The target was nitrogen regulatory protein P-II from Pseudomonadota: MYDATKLVIITERTILDGVTALIEQGGATGYTHVDAGGKGSRGKRSASRPGISGVMSNVKIESIVADRKTAEEIITAVATKYFQHYSGIAYVEPVEILRRHKFEV

The starting antibody Fv, numbered sequentially along each chain, was: VH: EVQLVQSGAEVKKPGASVKVSCKASGYTFTTNTYHWVRQAPGQGLEWIGGILGGQGKTFYRRKFQGRVTMTADTSTSTVYMELSSLRSEDTAVYYCARMSLGSLLSFDYWGQGTLVTVSS VL: DVQVTQSPSSLSASVGDRVTITCRSSQSIDIGDPIQTLSWYLHKPGKAPQLLIYEISNRFSGVPDRFSGSGSGTDFTLTISSLQPEDFATYYCQQSYKFTSTFGQGTKVEIK

Predicted complex (target, then binder):
């Protein structure tokens, strides 16, 4: 088992492409996302833009990176760029993985 | 301190290739994107393409597709741009620039520039 | 491809003047846009370009507060509230779409 860090971002689907671009810029080689529905605290919606009101208006995005510093830099960039205008949360978790080669390019 | 240091000036003949290097220091190489921008005499800035420092994935302006190759060497924190089939209109100062997570997809630091002259 | 157009191509101004440069993008860009942003750069002959404004209105580290950026949709403005001797340069707006970029053609600010 190898130590690694998982980053998690739960936010509005409309910024999915921007969030995954920042994950890739941060050096992550892969990510997954799942649609998420629900009713949470209402941070500021993009009031000047029509919202997509559907069953699945949110996404949960996960990526595993080699170290905590990398994960923190990515989620910090996501928060700085988007969380003034879109609702969301981001956090990191320590994990253990079977295959170290996941981080090699 | 953040630095991008480029290789020296080059003089080339039409039809040749040129490879310019850009060595990064003072920050984590793999969490940044490196881009190449040129300025021909009397012209504005022209984006050529970029490379992700950690993954090596590249993005080229369509105009340069097929003539440009960008590579990254993480062990030396260096990116390279090779431009082939040179023409006189490729004479320009070539800059490397960093796109960091902190600059929100903008070019926050630039190399000093490399003059490439293409003449017969 | 996204197109960005600057206006004017050049201008003459005196120290102390208020200078306004505009940039128009072929695509709409707002603060917090999922995949796009707009930035401003200063470029002097013989030197590397320098980032002034990122994400439409944020001053980069060390940039004097006389520089400000604004705009939304397709129209963006760089303002220099009181021009200084070191501000005579060529200014570029830049639109980014994820990892790809397009520069405006530049605006040369010359001493009158």

All structures and binding effects described here were inferred by computation, not observed in experiments.

The first mutant, heavy-chain G54A/S100T, was computed to be neutral. In CDR-H2, alanine only grazed target G27 and V105, much as glycine had grazed V105. In CDR-H3, threonine kept serine's hydrogen bond to target Q25, a backbone interaction that either residue could supply. Light-chain I31 lost its contact with target H85, and the starting design remained the running best.

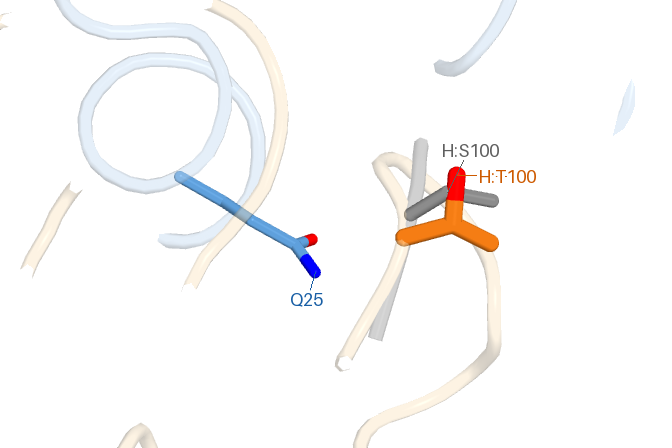
Heavy-chain S100T is shown beside target Q25, with the old side chain gray, the new one orange and the target blue. These views use one predicted model apiece and draw its polar contacts as dashes; only those that persist from model to model count as bonds in the text.

Heavy-chain Q55T was expected to help, and it became the running best. The CDR-H2 glutamine had hydrogen-bonded to the backbone of target E24 and A28 and rested against V105. Threonine instead packed against target G27 and T29, while light-chain I31 lost target H85. A short, branched side chain may have suited this loop because it had less flexibility to give up on binding.

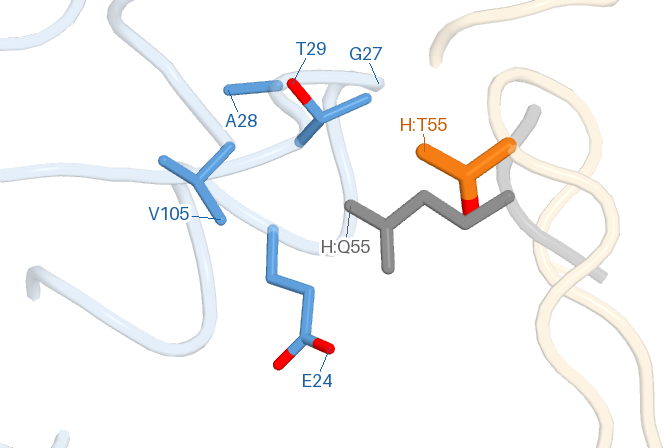
Heavy-chain Q55T is shown with target E24, G27, A28, T29 and V105.

In CDR-H1, heavy-chain N32D was computed to be unfavorable. Asparagine had only brushed target Q25, and the mutant gave no reliable binding geometry to inspect. Aspartate is nearly the same size, so its charge or the loss of a hydrogen-bond donor may have been responsible.

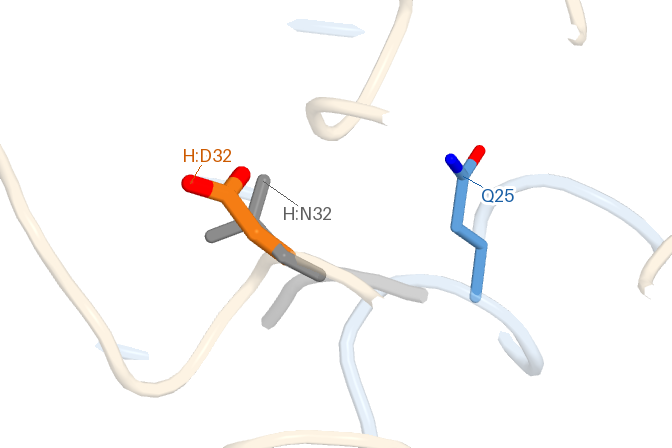
Heavy-chain N32D appears beside target Q25.

Heavy-chain N32L was expected to hurt badly. This complex could not be modelled with confidence either. Since both an acidic and a hydrophobic replacement fared poorly, asparagine's neutral amide may have supported the loop's shape, a role its slight contact with target Q25 would not reveal.

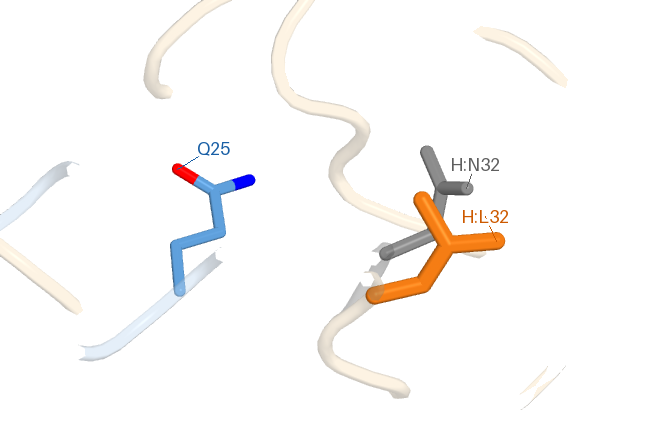
Heavy-chain N32L appears beside target Q25.

Heavy-chain L101M was expected to make little difference, so leucine stayed. Both side chains reached from CDR-H3 to target L22, Q25, G26, E73, I74 and A77. This patch, spanning two helices, apparently accepted either of these similarly sized hydrophobic residues.

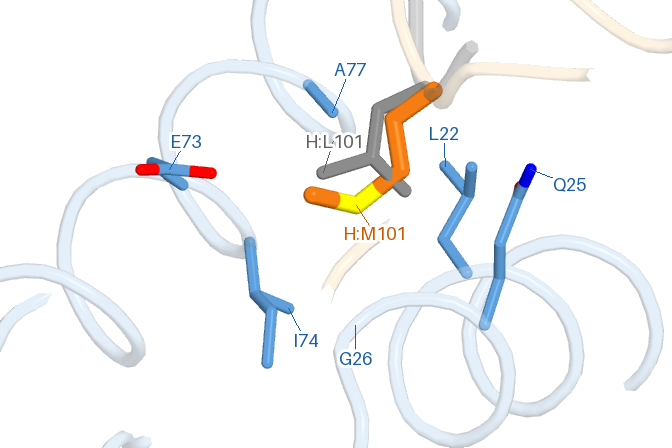
Heavy-chain L101M is drawn among target L22, Q25, G26, E73, I74 and A77.

The double mutant heavy-chain S100L/light-chain F99N was computed to be strongly unfavorable. The serine had made a backbone hydrogen bond to target Q25, and the CDR-L3 phenylalanine had lain against target A21 and Q25. No trustworthy placement emerged for the mutant. Crowding by leucine or loss of the aromatic surface could have been to blame, but neither mutation was tried alone.

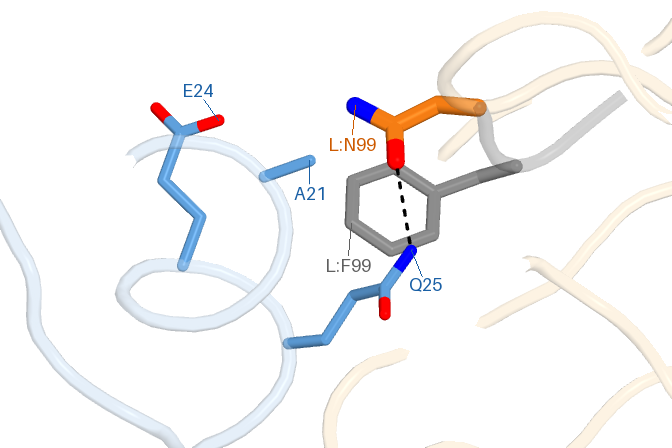
Light-chain F99N is shown with target A21, E24 and Q25.

Heavy-chain L104V was computed to be about neutral and was not kept. Valine packed against target K81 just as leucine had, suggesting that a shorter hydrophobic side chain in CDR-H3 was enough for that contact.

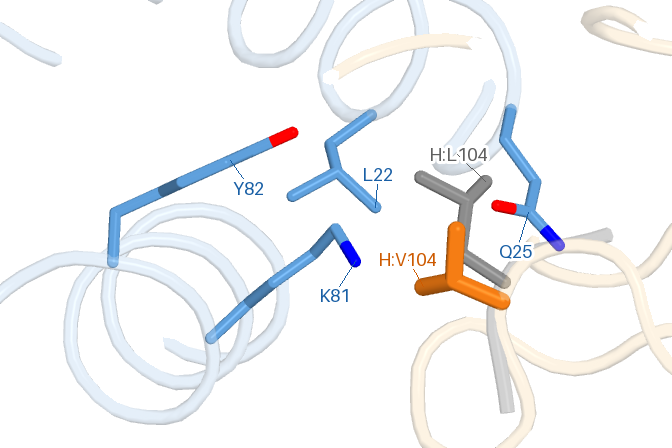
Heavy-chain L104V is drawn with target L22, Q25, K81 and Y82.

Heavy-chain L52P, in CDR-H2, was expected to hurt. Leucine had leaned against target E24, whereas the proline mutant's position on the target was uncertain. Proline restricts the backbone and lacks an amide hydrogen, so it may have distorted the loop as well as removing packing surface.

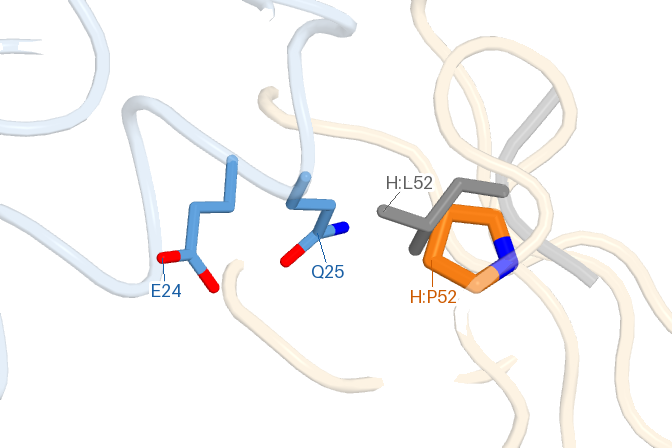
Heavy-chain L52P appears beside target E24 and Q25.

Heavy-chain L104I was expected neither to help nor to hurt, leaving the running best unchanged. Isoleucine only skimmed target K81, where leucine had made fuller contact, so that packing probably contributed little.

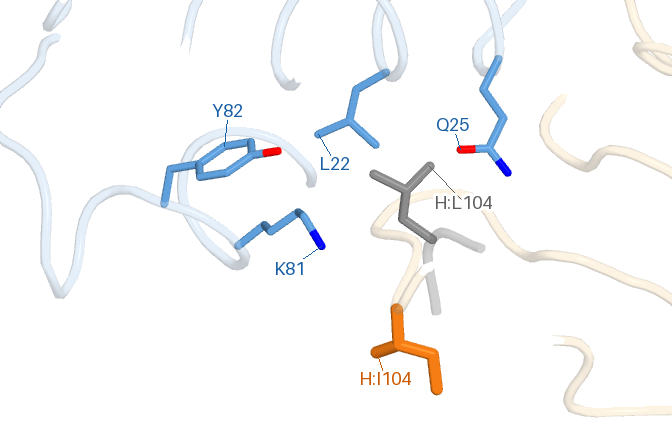
Heavy-chain L104I is drawn with target L22, Q25, K81 and Y82.

Heavy-chain T33A was computed to be favorable and joined Q55T in the running best. Both threonine and alanine made only glancing contact with target Q25 from CDR-H1, but heavy-chain L52 now packed against that glutamine too. Trimming the side chain may have let its neighbor settle closer to the target.

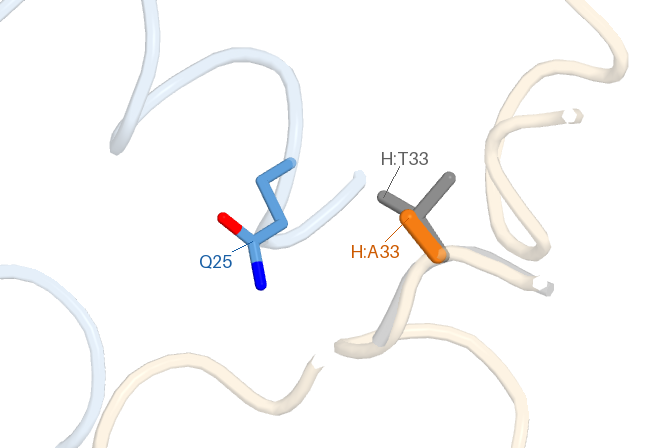
Heavy-chain T33A is shown next to target Q25.

Against this new running best, heavy-chain G54V was expected to hurt. Glycine had lightly touched target G27 and V105, and valine packed more fully against G27. The added contact did not explain the outcome, though a branched side chain might have strained the CDR-H2 backbone.

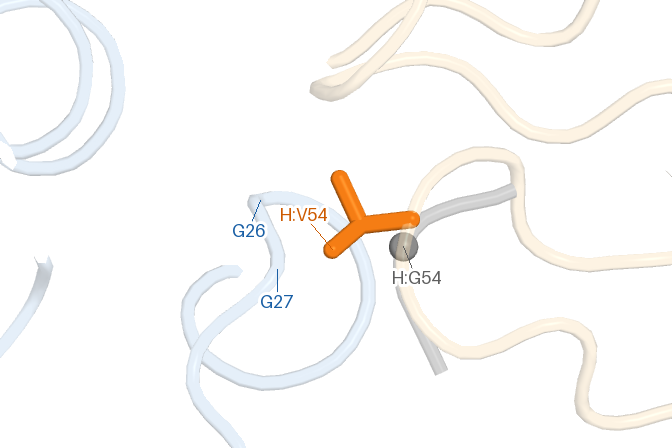
Heavy-chain G54V appears with target G26 and G27.

Heavy-chain G54P was also computed to be unfavorable, although proline likewise turned a light touch on target G27 into packing. Alanine had been tolerated in the earlier double mutant, so the position seemed to allow a small side chain while resisting bulkier or more constraining ones.

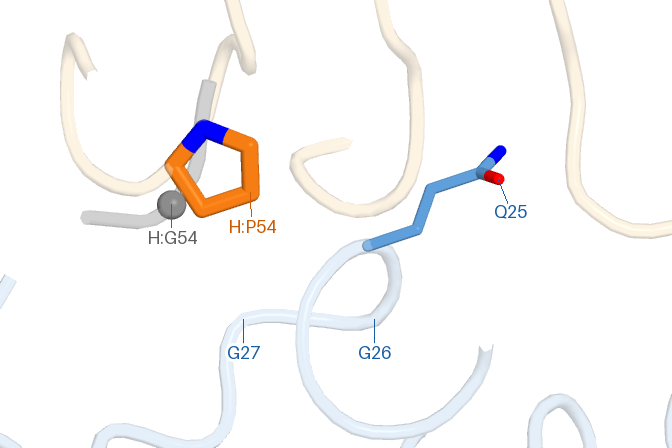
Heavy-chain G54P appears with target Q25, G26 and G27.

Heavy-chain G102L/light-chain I35L was expected to help, and both mutations were carried forward. The CDR-H3 glycine had made no consistent contact, whereas leucine reached target A77 and T80, whose methyl groups offered a nonpolar surface. In CDR-L1, leucine kept isoleucine's packing against target D17. Heavy-chain A33 also settled against target Q25. The new helix contact was a plausible source of the gain, but the two mutations' effects were not separated.

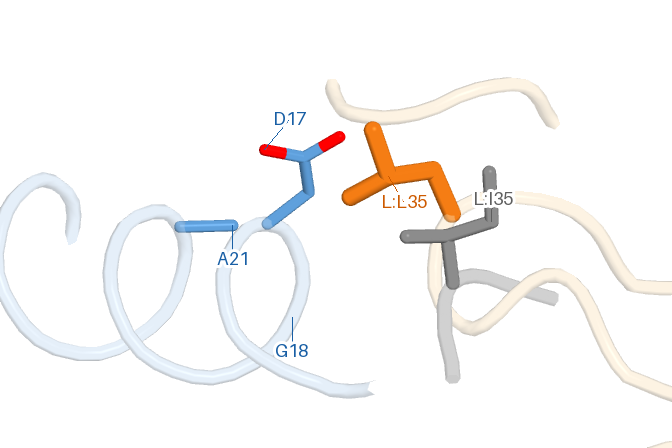
Light-chain I35L is shown with target D17, G18 and A21.

The pair heavy-chain T55I/light-chain K98H was computed to be unfavorable. Isoleucine contacted target G27 and T29, where threonine by now packed only against G27. In CDR-L3, lysine had formed a salt bridge with target E24, while the shorter, mostly uncharged histidine found no stable partner. Light-chain L35 gained contact with target A21, but heavy-chain L101 lost target I74 and light-chain F99 lost target Q25. The missing salt bridge was a likely cost, though either mutation could have contributed.

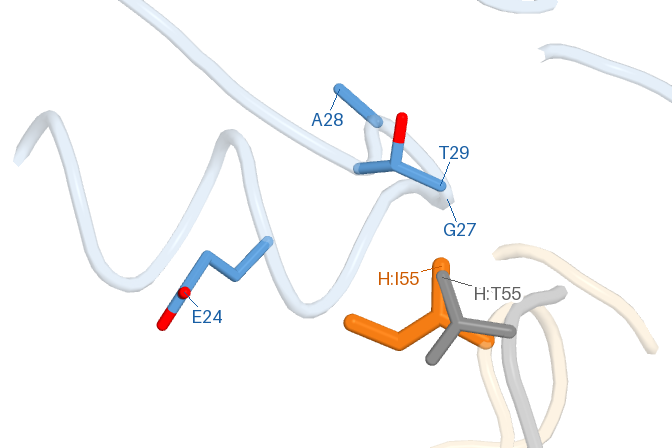
Heavy-chain T55I is drawn with target E24, G27, A28 and T29.

Heavy-chain L104F was computed to be favorable and entered the running best. Leucine at this stage lay against target L22 rather than K81, and phenylalanine extended that contact to A21, L22 and Q25. Its broad ring probably covered more of the helix than an aliphatic side chain could, consistent with the neutral results for valine and isoleucine in an earlier background.

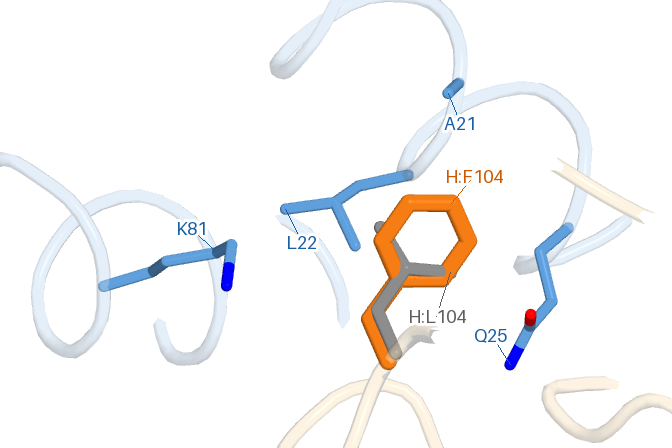
Heavy-chain L104F is shown with target A21, L22, Q25 and K81.

Heavy-chain L105G was expected to leave binding about the same and was not adopted. Neither residue at this CDR-H3 position engaged the target consistently. Heavy-chain S100 lost its backbone hydrogen bond to target Q25, with no evident penalty.

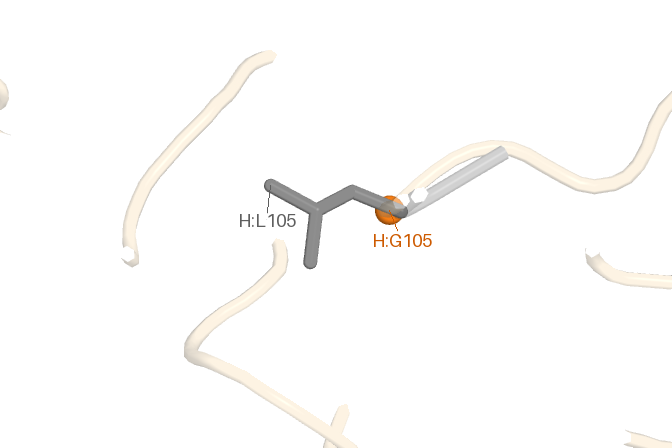
Heavy-chain L105G is shown with no target residue near enough to draw.

The overall best design carried heavy-chain T33A/Q55T/G102L/L104F and light-chain I35L. It was computed to be far more favorable than the start, with a confidently predicted interface, and its sequence was: VH: EVQLVQSGAEVKKPGASVKVSCKASGYTFTTNAYHWVRQAPGQGLEWIGGILGGTGKTFYRRKFQGRVTMTADTSTSTVYMELSSLRSEDTAVYYCARMSLLSFLSFDYWGQGTLVTVSS VL: DVQVTQSPSSLSASVGDRVTITCRSSQSIDIGDPLQTLSWYLHKPGKAPQLLIYEISNRFSGVPDRFSGSGSGTDFTLTISSLQPEDFATYYCQQSYKFTSTFGQGTKVEIK

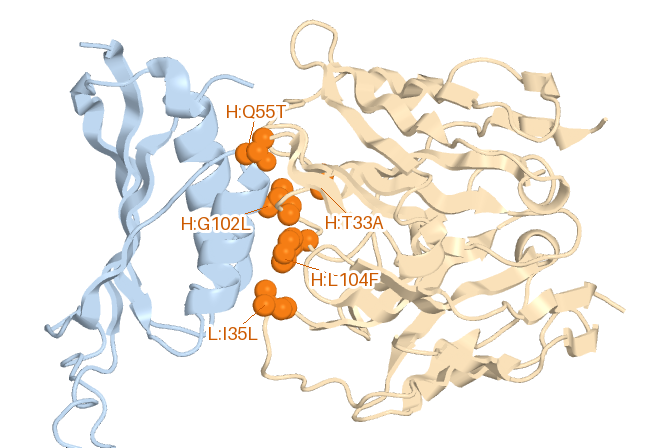
The final complex is shown with the target pale blue, the binder pale orange and side chains that differ from the start as orange spheres.

Taken together, the predictions favored a binder that surrounded target Q25 and covered the neighboring helical surfaces with hydrophobic side chains. Heavy-chain M99, S100 and T31 made backbone hydrogen bonds to that glutamine, while heavy-chain A33, L52, L101 and F104 and light-chain F99 packed around it. On the heavy chain, the preferred choices were a small residue at 33, threonine over glutamine at 55, leucine or methionine at 101, and an aromatic ring at 104. Leucines at heavy-chain 102 and light-chain 35 were favored as a pair.

Polar partners completed the modelled interface. Heavy-chain K57 and light-chain K98 formed salt bridges with target E24, light-chain E55 paired with target K81, and heavy-chain T28 and T31 hydrogen-bonded to target E73. The predictions argued against aspartate or leucine at heavy-chain 32, proline at heavy-chain 52, and valine or proline at heavy-chain 54. With less certainty, because the evidence came from double mutants, they also favored keeping heavy-chain 100 small, light-chain 99 aromatic and light-chain 98 positively charged.